The binder covers a largely nonpolar patch on a bacterial DUF559 domain-containing protein, where helices and neighbouring loops bring together methionine, isoleucine and tyrosine side chains.

Target sequence: MDSVRLNARELRNNMTNQERKLWAMLKNKSFYGFKFRRQYPIGNYIVDFICCSEKIIIEIDGGQHNNSENIEYDEQRTRYLESRGYRVLRFWNSEINENISGVYKKLQQEFKVVDI

Starting minibinder, 69 residues: NDIKREIKRLIAQVRRMMANGDDNKSIIEVAEKLLELLKFAEENTTDKKFIRYLKKYIAKVILALIILQ

The predicted pose of the binder on its target:
Amino acid sequence: MDSVRLNARELRNNMTNQERKLWAMLKNKSFYGFKFRRQYPIGNYIVDFICCSEKIIIEIDGGQHNNSENIEYDEQRTRYLESRGYRVLRFWNSEINENISGVYKKLQQEFKVVDI
Amino acid sequence: NDIKREIKRLIAQVRRMMANGDDNKSIIEVAEKLLELLKFAEENTTDKKFIRYLKKYIAKVILALIILQ
């Protein structure tokens, strides 16, 4: 059994409040008709949200960047995902909680959707 | 078309309720009704311009619902 897929199932069952809030915006093609998936395995990594058609990954960052090993892991992860043709968008938990309108506007820009 | 007119009426109603400072529960109830109607209209039209309009307002109403909770 692929351990990455088992971990993805467990993560899909245990959403944080910030993941829940962002997923409410994205699920069921609710963001301008784009299809998103949650906790999606790519190689040895599990990404928070992905729009496969646009090759855009969305990550929620808890803000715990307190040692060089975490920084190197995050850099390797990003390089891998970008080498597979994905663009990675990152939002802090605080942005999701305190400025969801700003998150929405950034997503509009990256997906090139018009909002008048 | 009656569906399009009702959608516009509900959008205006949500706007007025927010401007008036109505309580969040009352606004949420109307916004959820609006969302249901928007999704119904999206499923029942082939007009590409109207579909684009509907997708825009679905996204905006969901954002509003997230903020109001």

All structures and binding effects described here are predicted by computation, not measured.

The binder meets the target with helix 3. Its Lys55, Lys56 and Ala59 gather around target Tyr32, and its Lys60 forms a salt bridge with target Asp115. Further along, binder Ile62, Leu63, Ile66 and Ile67 make a hydrophobic face. Each step mutates the working design, meaning the best binder so far.

## Step 1: Position 58

After Ile58Leu in helix 3, how well is this binder predicted to bind?

Result: Probably less well than before. Ile58 only grazes target Ser30, yet the leucine variant has no reliable placement on the target. So marginal a contact does not explain the loss.

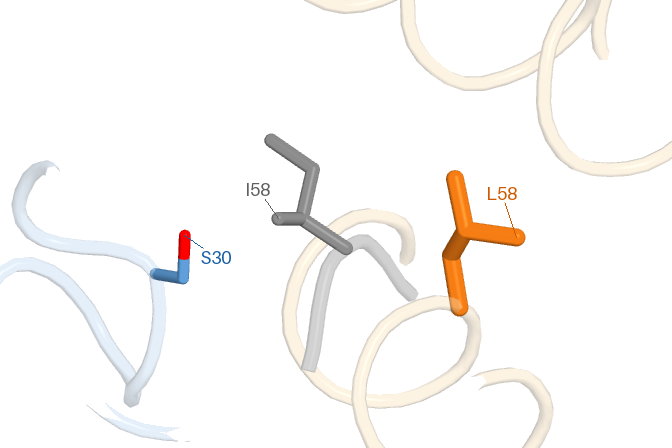
Ile58Leu overlaid on the earlier pose near target Ser30, with the old side chain gray, the new one orange and target residues blue. These views use one predicted model apiece and draw its polar contacts as dashes; a bond that most other predictions lack is treated as absent in the text.

## Step 2: Position 18

What is the impact of Met18Leu, in helix 1, on binding strength?

Result: Predicted binding strength decreases. Met18 has no stable contact with the target, and the variant's placement is uncertain. An effect on the binder's own packing is possible.

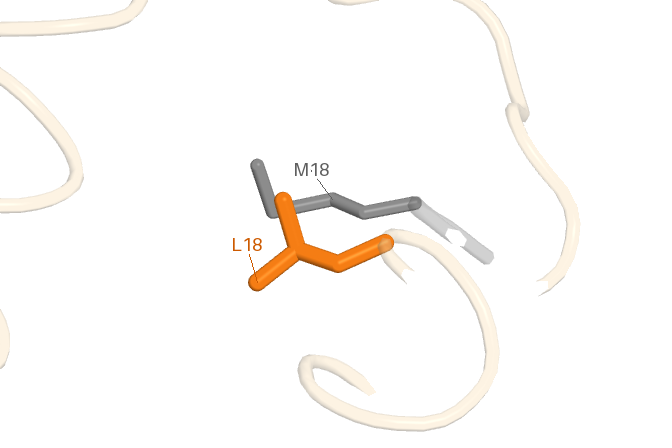
Met18Leu overlaid on the earlier pose, with no target residue near enough to draw.

## Step 3: Positions 56, 58 and 67

Say we put Lys56Tyr, Ile58Arg and Ile67Arg into the binder. Gain, loss, or no real change in binding?

Result: A predicted loss. Lys56 lies against target Tyr32 and hydrogen-bonds to the target backbone at Ile116, while Ile67 meets target Ile100. The variant finds no convincing fit. Losing the hydrogen bond or placing charge against a nonpolar residue could each contribute.

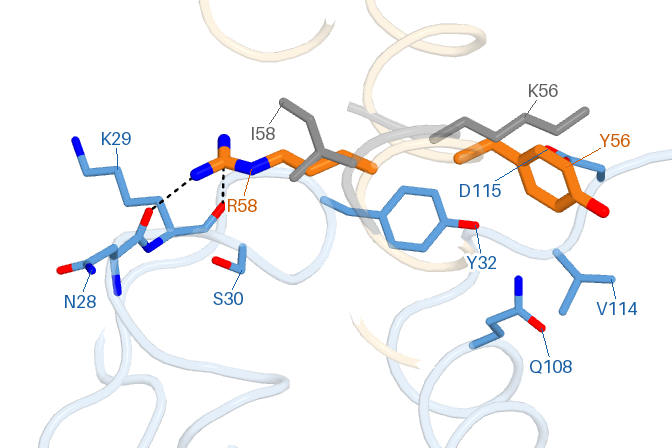
Lys56Tyr and Ile58Arg near target Ser30, Tyr32 and Asp115.

## Step 4: Positions 58, 60 and 62

Do Ile58Val, Lys60Leu and Ile62Ala leave the target bound more firmly than the working design does?

Result: No, less firmly, by prediction. Leucine cannot keep Lys60's salt bridge to target Asp115, and alanine offers less surface than Ile62 to target Ser30. No dependable complex emerges, and the cost cannot be assigned to one mutation.

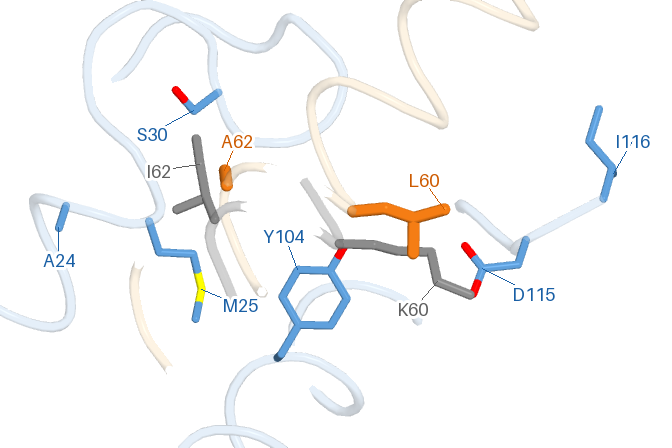
Lys60Leu and Ile62Ala near target Ser30, Tyr104 and Asp115.

## Step 5: Position 55

After Lys55Asp, how well is the binder expected to bind?

Result: Probably less well. Lys55 rests against target Tyr32 and Gly33, whereas the aspartate variant has no clear binding position. A short, acidic side chain probably cannot cover this loop as lysine's long hydrocarbon stem does.

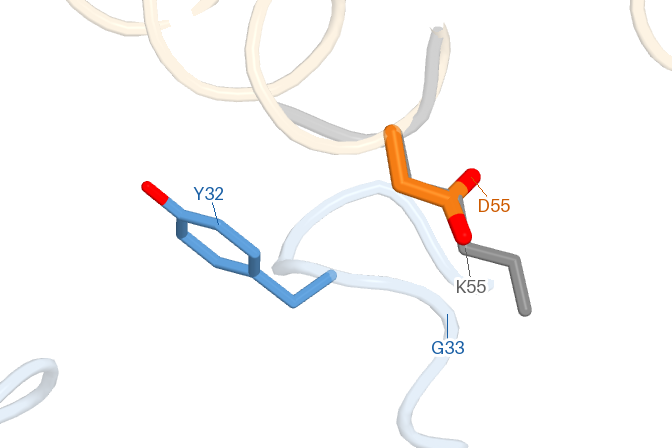
Lys55Asp overlaid on the earlier pose beside target Tyr32 and Gly33.

## Step 6: Position 63

How does Leu63Arg affect binding strength?

Result: Computed binding strength decreases. Leu63 nestles against target Ile100 and Tyr104, and with arginine the docking becomes uncertain. A long, charged side chain likely fits poorly here and is costly to remove from water.

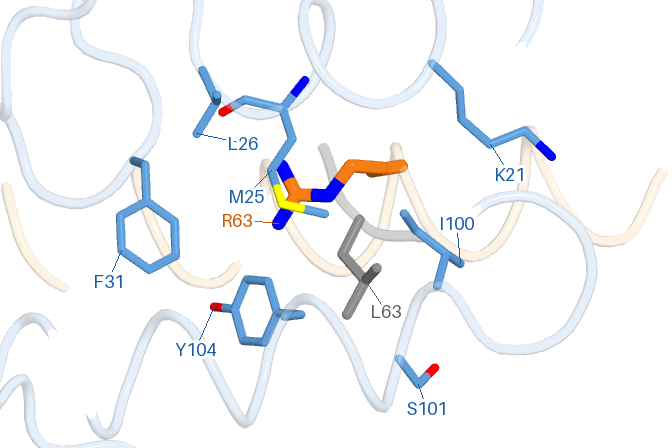
Leu63Arg overlaid on the earlier pose among target Met25, Ile100 and Tyr104.

## Step 7: Positions 4, 58 and 63

Suppose we combine Lys4Arg, Ile58Arg and Leu63Phe. Gain, loss, or no real change?

Result: A modelled loss, with no trustworthy bound arrangement. Lys4, in helix 1, makes no lasting target contact, and Ile58 makes very little. Phenylalanine may be too bulky for Leu63's place against target Ile100 and Tyr104, but its effect is not isolated.

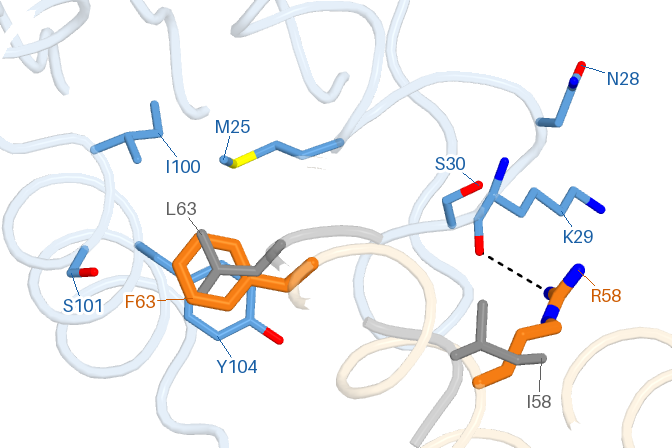
Leu63Phe and Ile58Arg near target Ser30, Ile100 and Tyr104.

## Step 8: Position 66

Does Ile66Glu leave the target more firmly held?

Result: No, the predicted hold is weaker. Ile66 sits against target Lys21, Ala24 and Met25, and the glutamate variant cannot be placed reliably. Although the target lysine offers an opposite charge, this spot appears to prefer nonpolar packing.

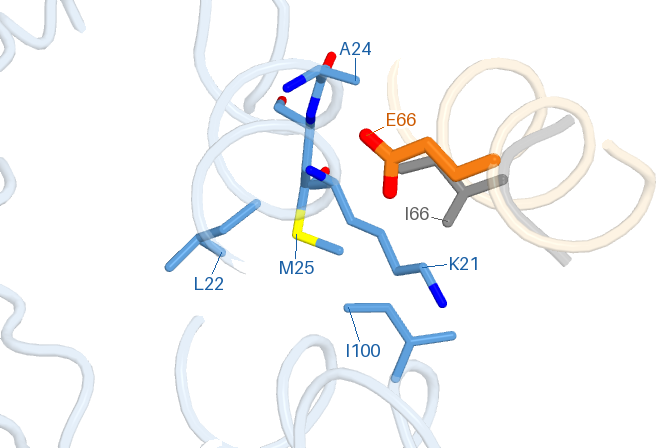
Ile66Glu overlaid on the earlier pose near target Lys21, Ala24 and Met25.

## Step 9: Positions 55, 57 and 59

After Lys55Arg, Tyr57His and Ala59Ser, how well is the binder predicted to bind?

Result: Probably far better than before, and all three mutations enter the working design. Ser59 keeps alanine's contacts with target Tyr32 and Tyr104 and adds a hydrogen bond to Tyr104. Arg55 covers target Tyr32 and Gly33 as lysine does, and neither residue at binder position 57 steadily touches the target. A hydrogen bond added with so little bulk is a plausible cause, though the mutations share the credit.

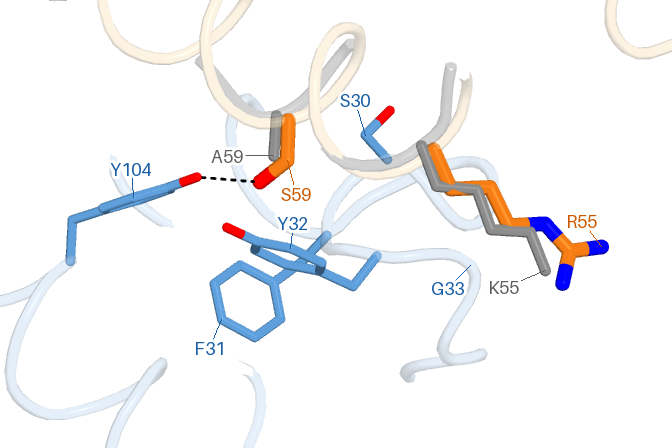
Ala59Ser and Lys55Arg with target Tyr32, Gly33 and Tyr104.

## Step 10: Position 58

What does Ile58Leu do to binding strength in this working design?

Result: Predicted binding strength decreases. Leucine settles against target Ser30, which isoleucine merely brushes, so the contacts again fail to explain the loss. More contact need not mean a better design.

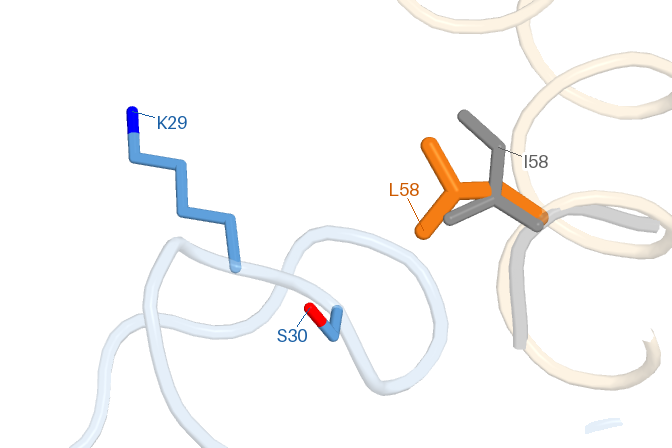
Ile58Leu beside target Lys29 and Ser30.

## Step 11: Positions 55, 59 and 60

Say we introduce Arg55Ala, Ser59Ala and Lys60Ala. Gain, loss, or no real change?

Result: A large predicted loss. Ala55 keeps target Tyr32 but loses Gly33, and Ala59 keeps its packing but lacks the hydrogen bond to target Tyr104. Binder position 60 only skims that tyrosine before and after, while Ile58 gains contact with target Ser30. This suggests that Arg55, Ser59 or both matter.

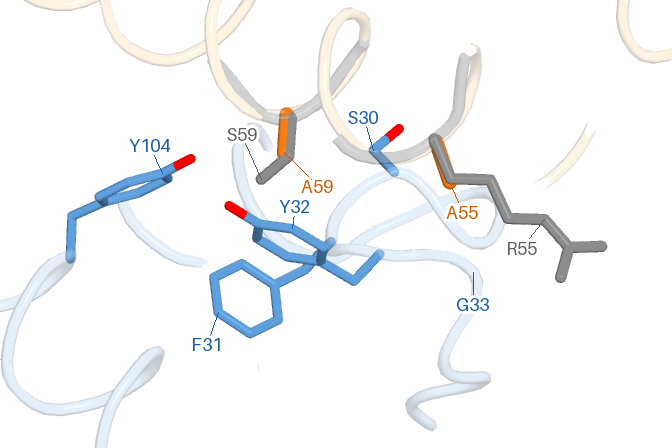
Ser59Ala and Arg55Ala with target Tyr32, Gly33 and Tyr104.

## Step 12: Position 56

Is the target bound more firmly after Lys56Arg?

Result: No, about as firmly in the prediction, so the working design keeps lysine. Both long, positive side chains lie against target Tyr32, consistent with a neutral exchange.

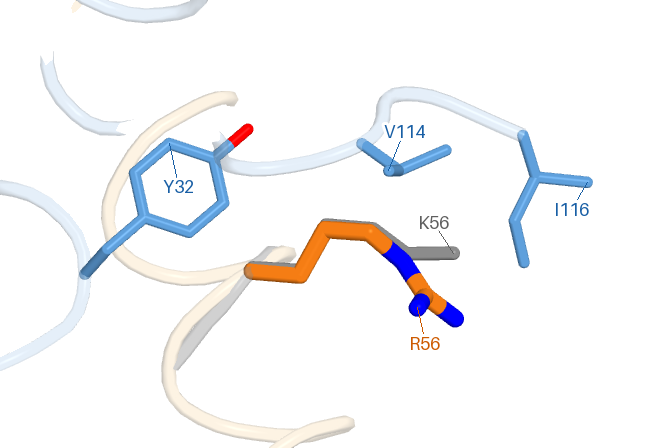
Lys56Arg near target Tyr32, Val114 and Ile116.

## Step 13: Positions 58, 63 and 66

After Ile58Gln, Leu63Trp and Ile66Trp, how well is the binder expected to bind?

Result: Probably far less well. Leu63 fits against target Ile100 and Tyr104, and Ile66 against target Lys21, Ala24 and Met25, but the variant has no credible docking. The tryptophans may overfill these spaces, though Ile58Gln could also contribute.

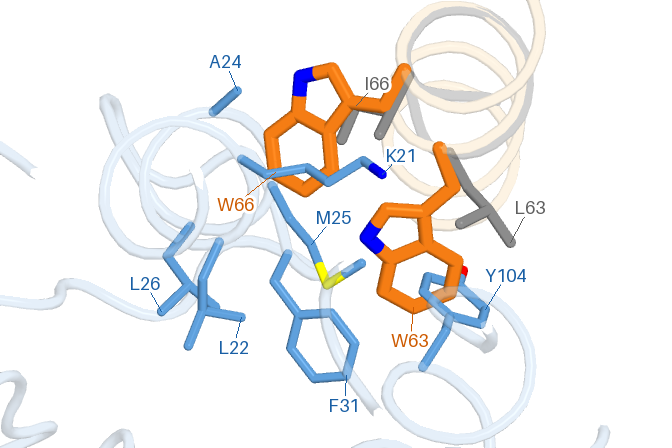
Ile66Trp and Leu63Trp overlaid on the earlier pose near target Lys21, Ala24, Met25 and Tyr104.

## Step 14: Position 63

What is the impact of Leu63Ser on binding strength?

Result: Computed binding strength falls sharply. Leucine's packing against target Ile100 and Tyr104 gives way to an uncertain placement. Small, polar serine probably leaves this surface uncovered. Together with the other replacements here, it suggests a need for a medium-sized hydrophobic side chain.

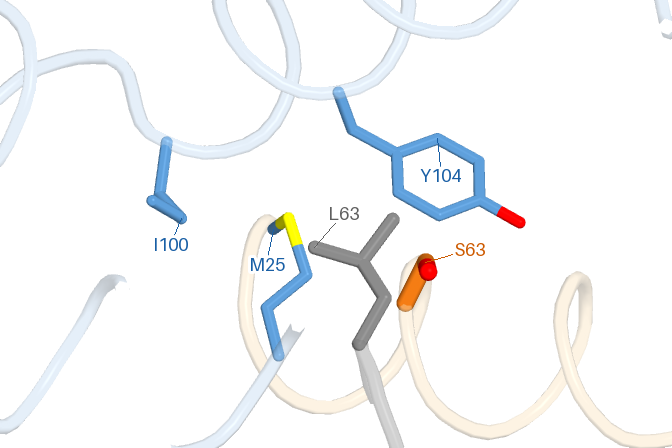
Leu63Ser overlaid on the earlier pose with target Met25, Ile100 and Tyr104.

## Step 15: Positions 55, 56 and 59

Suppose we make Arg55Asn, Lys56Tyr and Ser59Tyr. Gain, loss, or no real change?

Result: A large modelled loss. All three original residues touch target Tyr32, and the variant lacks a well-defined complex. Asparagine shortens the reach at position 55, while the new rings may crowd the site, and serine's hydrogen bond to target Tyr104 is given up. These possible causes cannot be separated.

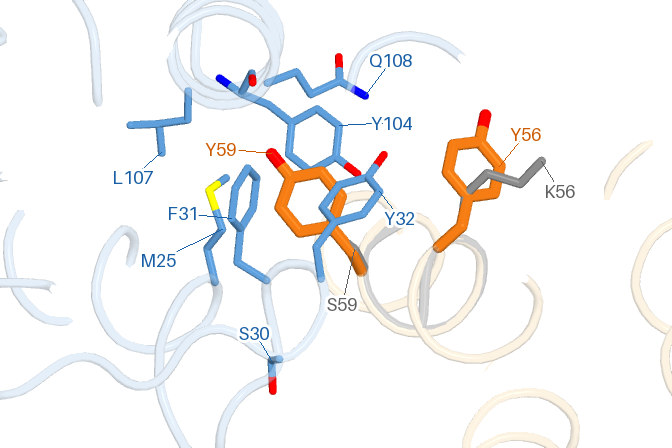
Ser59Tyr and Lys56Tyr overlaid on the earlier pose near target Phe31, Tyr32 and Tyr104.

## Step 16: Position 56

Does Lys56Ala leave the target bound more firmly than the working design does?

Result: Yes, far more firmly by prediction, and the mutation is kept. Ala56 retains the contact with target Tyr32 and adds target Ile116. Binder His57 and Lys60 now meet Ile116 too, and Lys60 also lies against target Tyr104. Removing a long side chain probably lets the end of the target chain settle against helix 3.

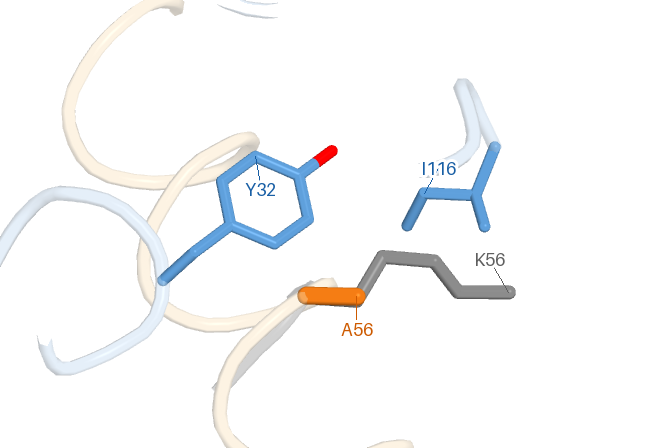
Lys56Ala with target Tyr32 and Ile116.

## What the target wants

The best design carries Lys55Arg, Lys56Ala, Tyr57His and Ala59Ser. It is predicted to bind far better than the start, with a confidently modelled interface.

Final sequence: NDIKREIKRLIAQVRRMMANGDDNKSIIEVAEKLLELLKFAEENTTDKKFIRYLRAHISKVILALIILQ

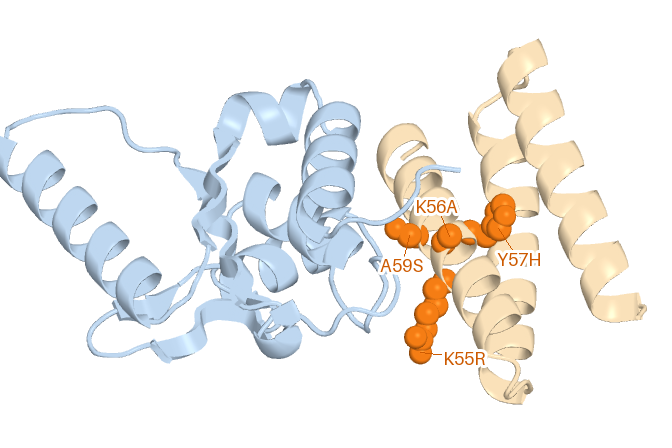
The whole final complex, with the target pale blue, the binder pale orange and side chains that differ from the start as orange spheres.

The predictions favor a helix with medium-sized hydrophobic side chains at one end: Leu63 against target Ile100 and Tyr104, and Ile66 against target Lys21, Ala24 and Met25. Binder Ile62 and Ile67 extend this face to target Ser30 and Ile100, though neither is tested alone.

Around target Tyr32, they favor a long, positive side chain at binder position 55, a small alanine at 56, and a serine at 59 that hydrogen-bonds to target Tyr104. In the final model, binder His57 and Lys60 both touch target Ile116, and Lys60 also hydrogen-bonds to its backbone and forms a salt bridge with target Asp115.

The predictions argue against acidic residues at binder positions 55 and 66, arginine or serine at 63, and, on the evidence of combined mutations only, large rings at 59, 63 and 66. They also favor keeping Ile58 and Met18, where even a change to leucine carries a cost despite little or no initial contact with the target.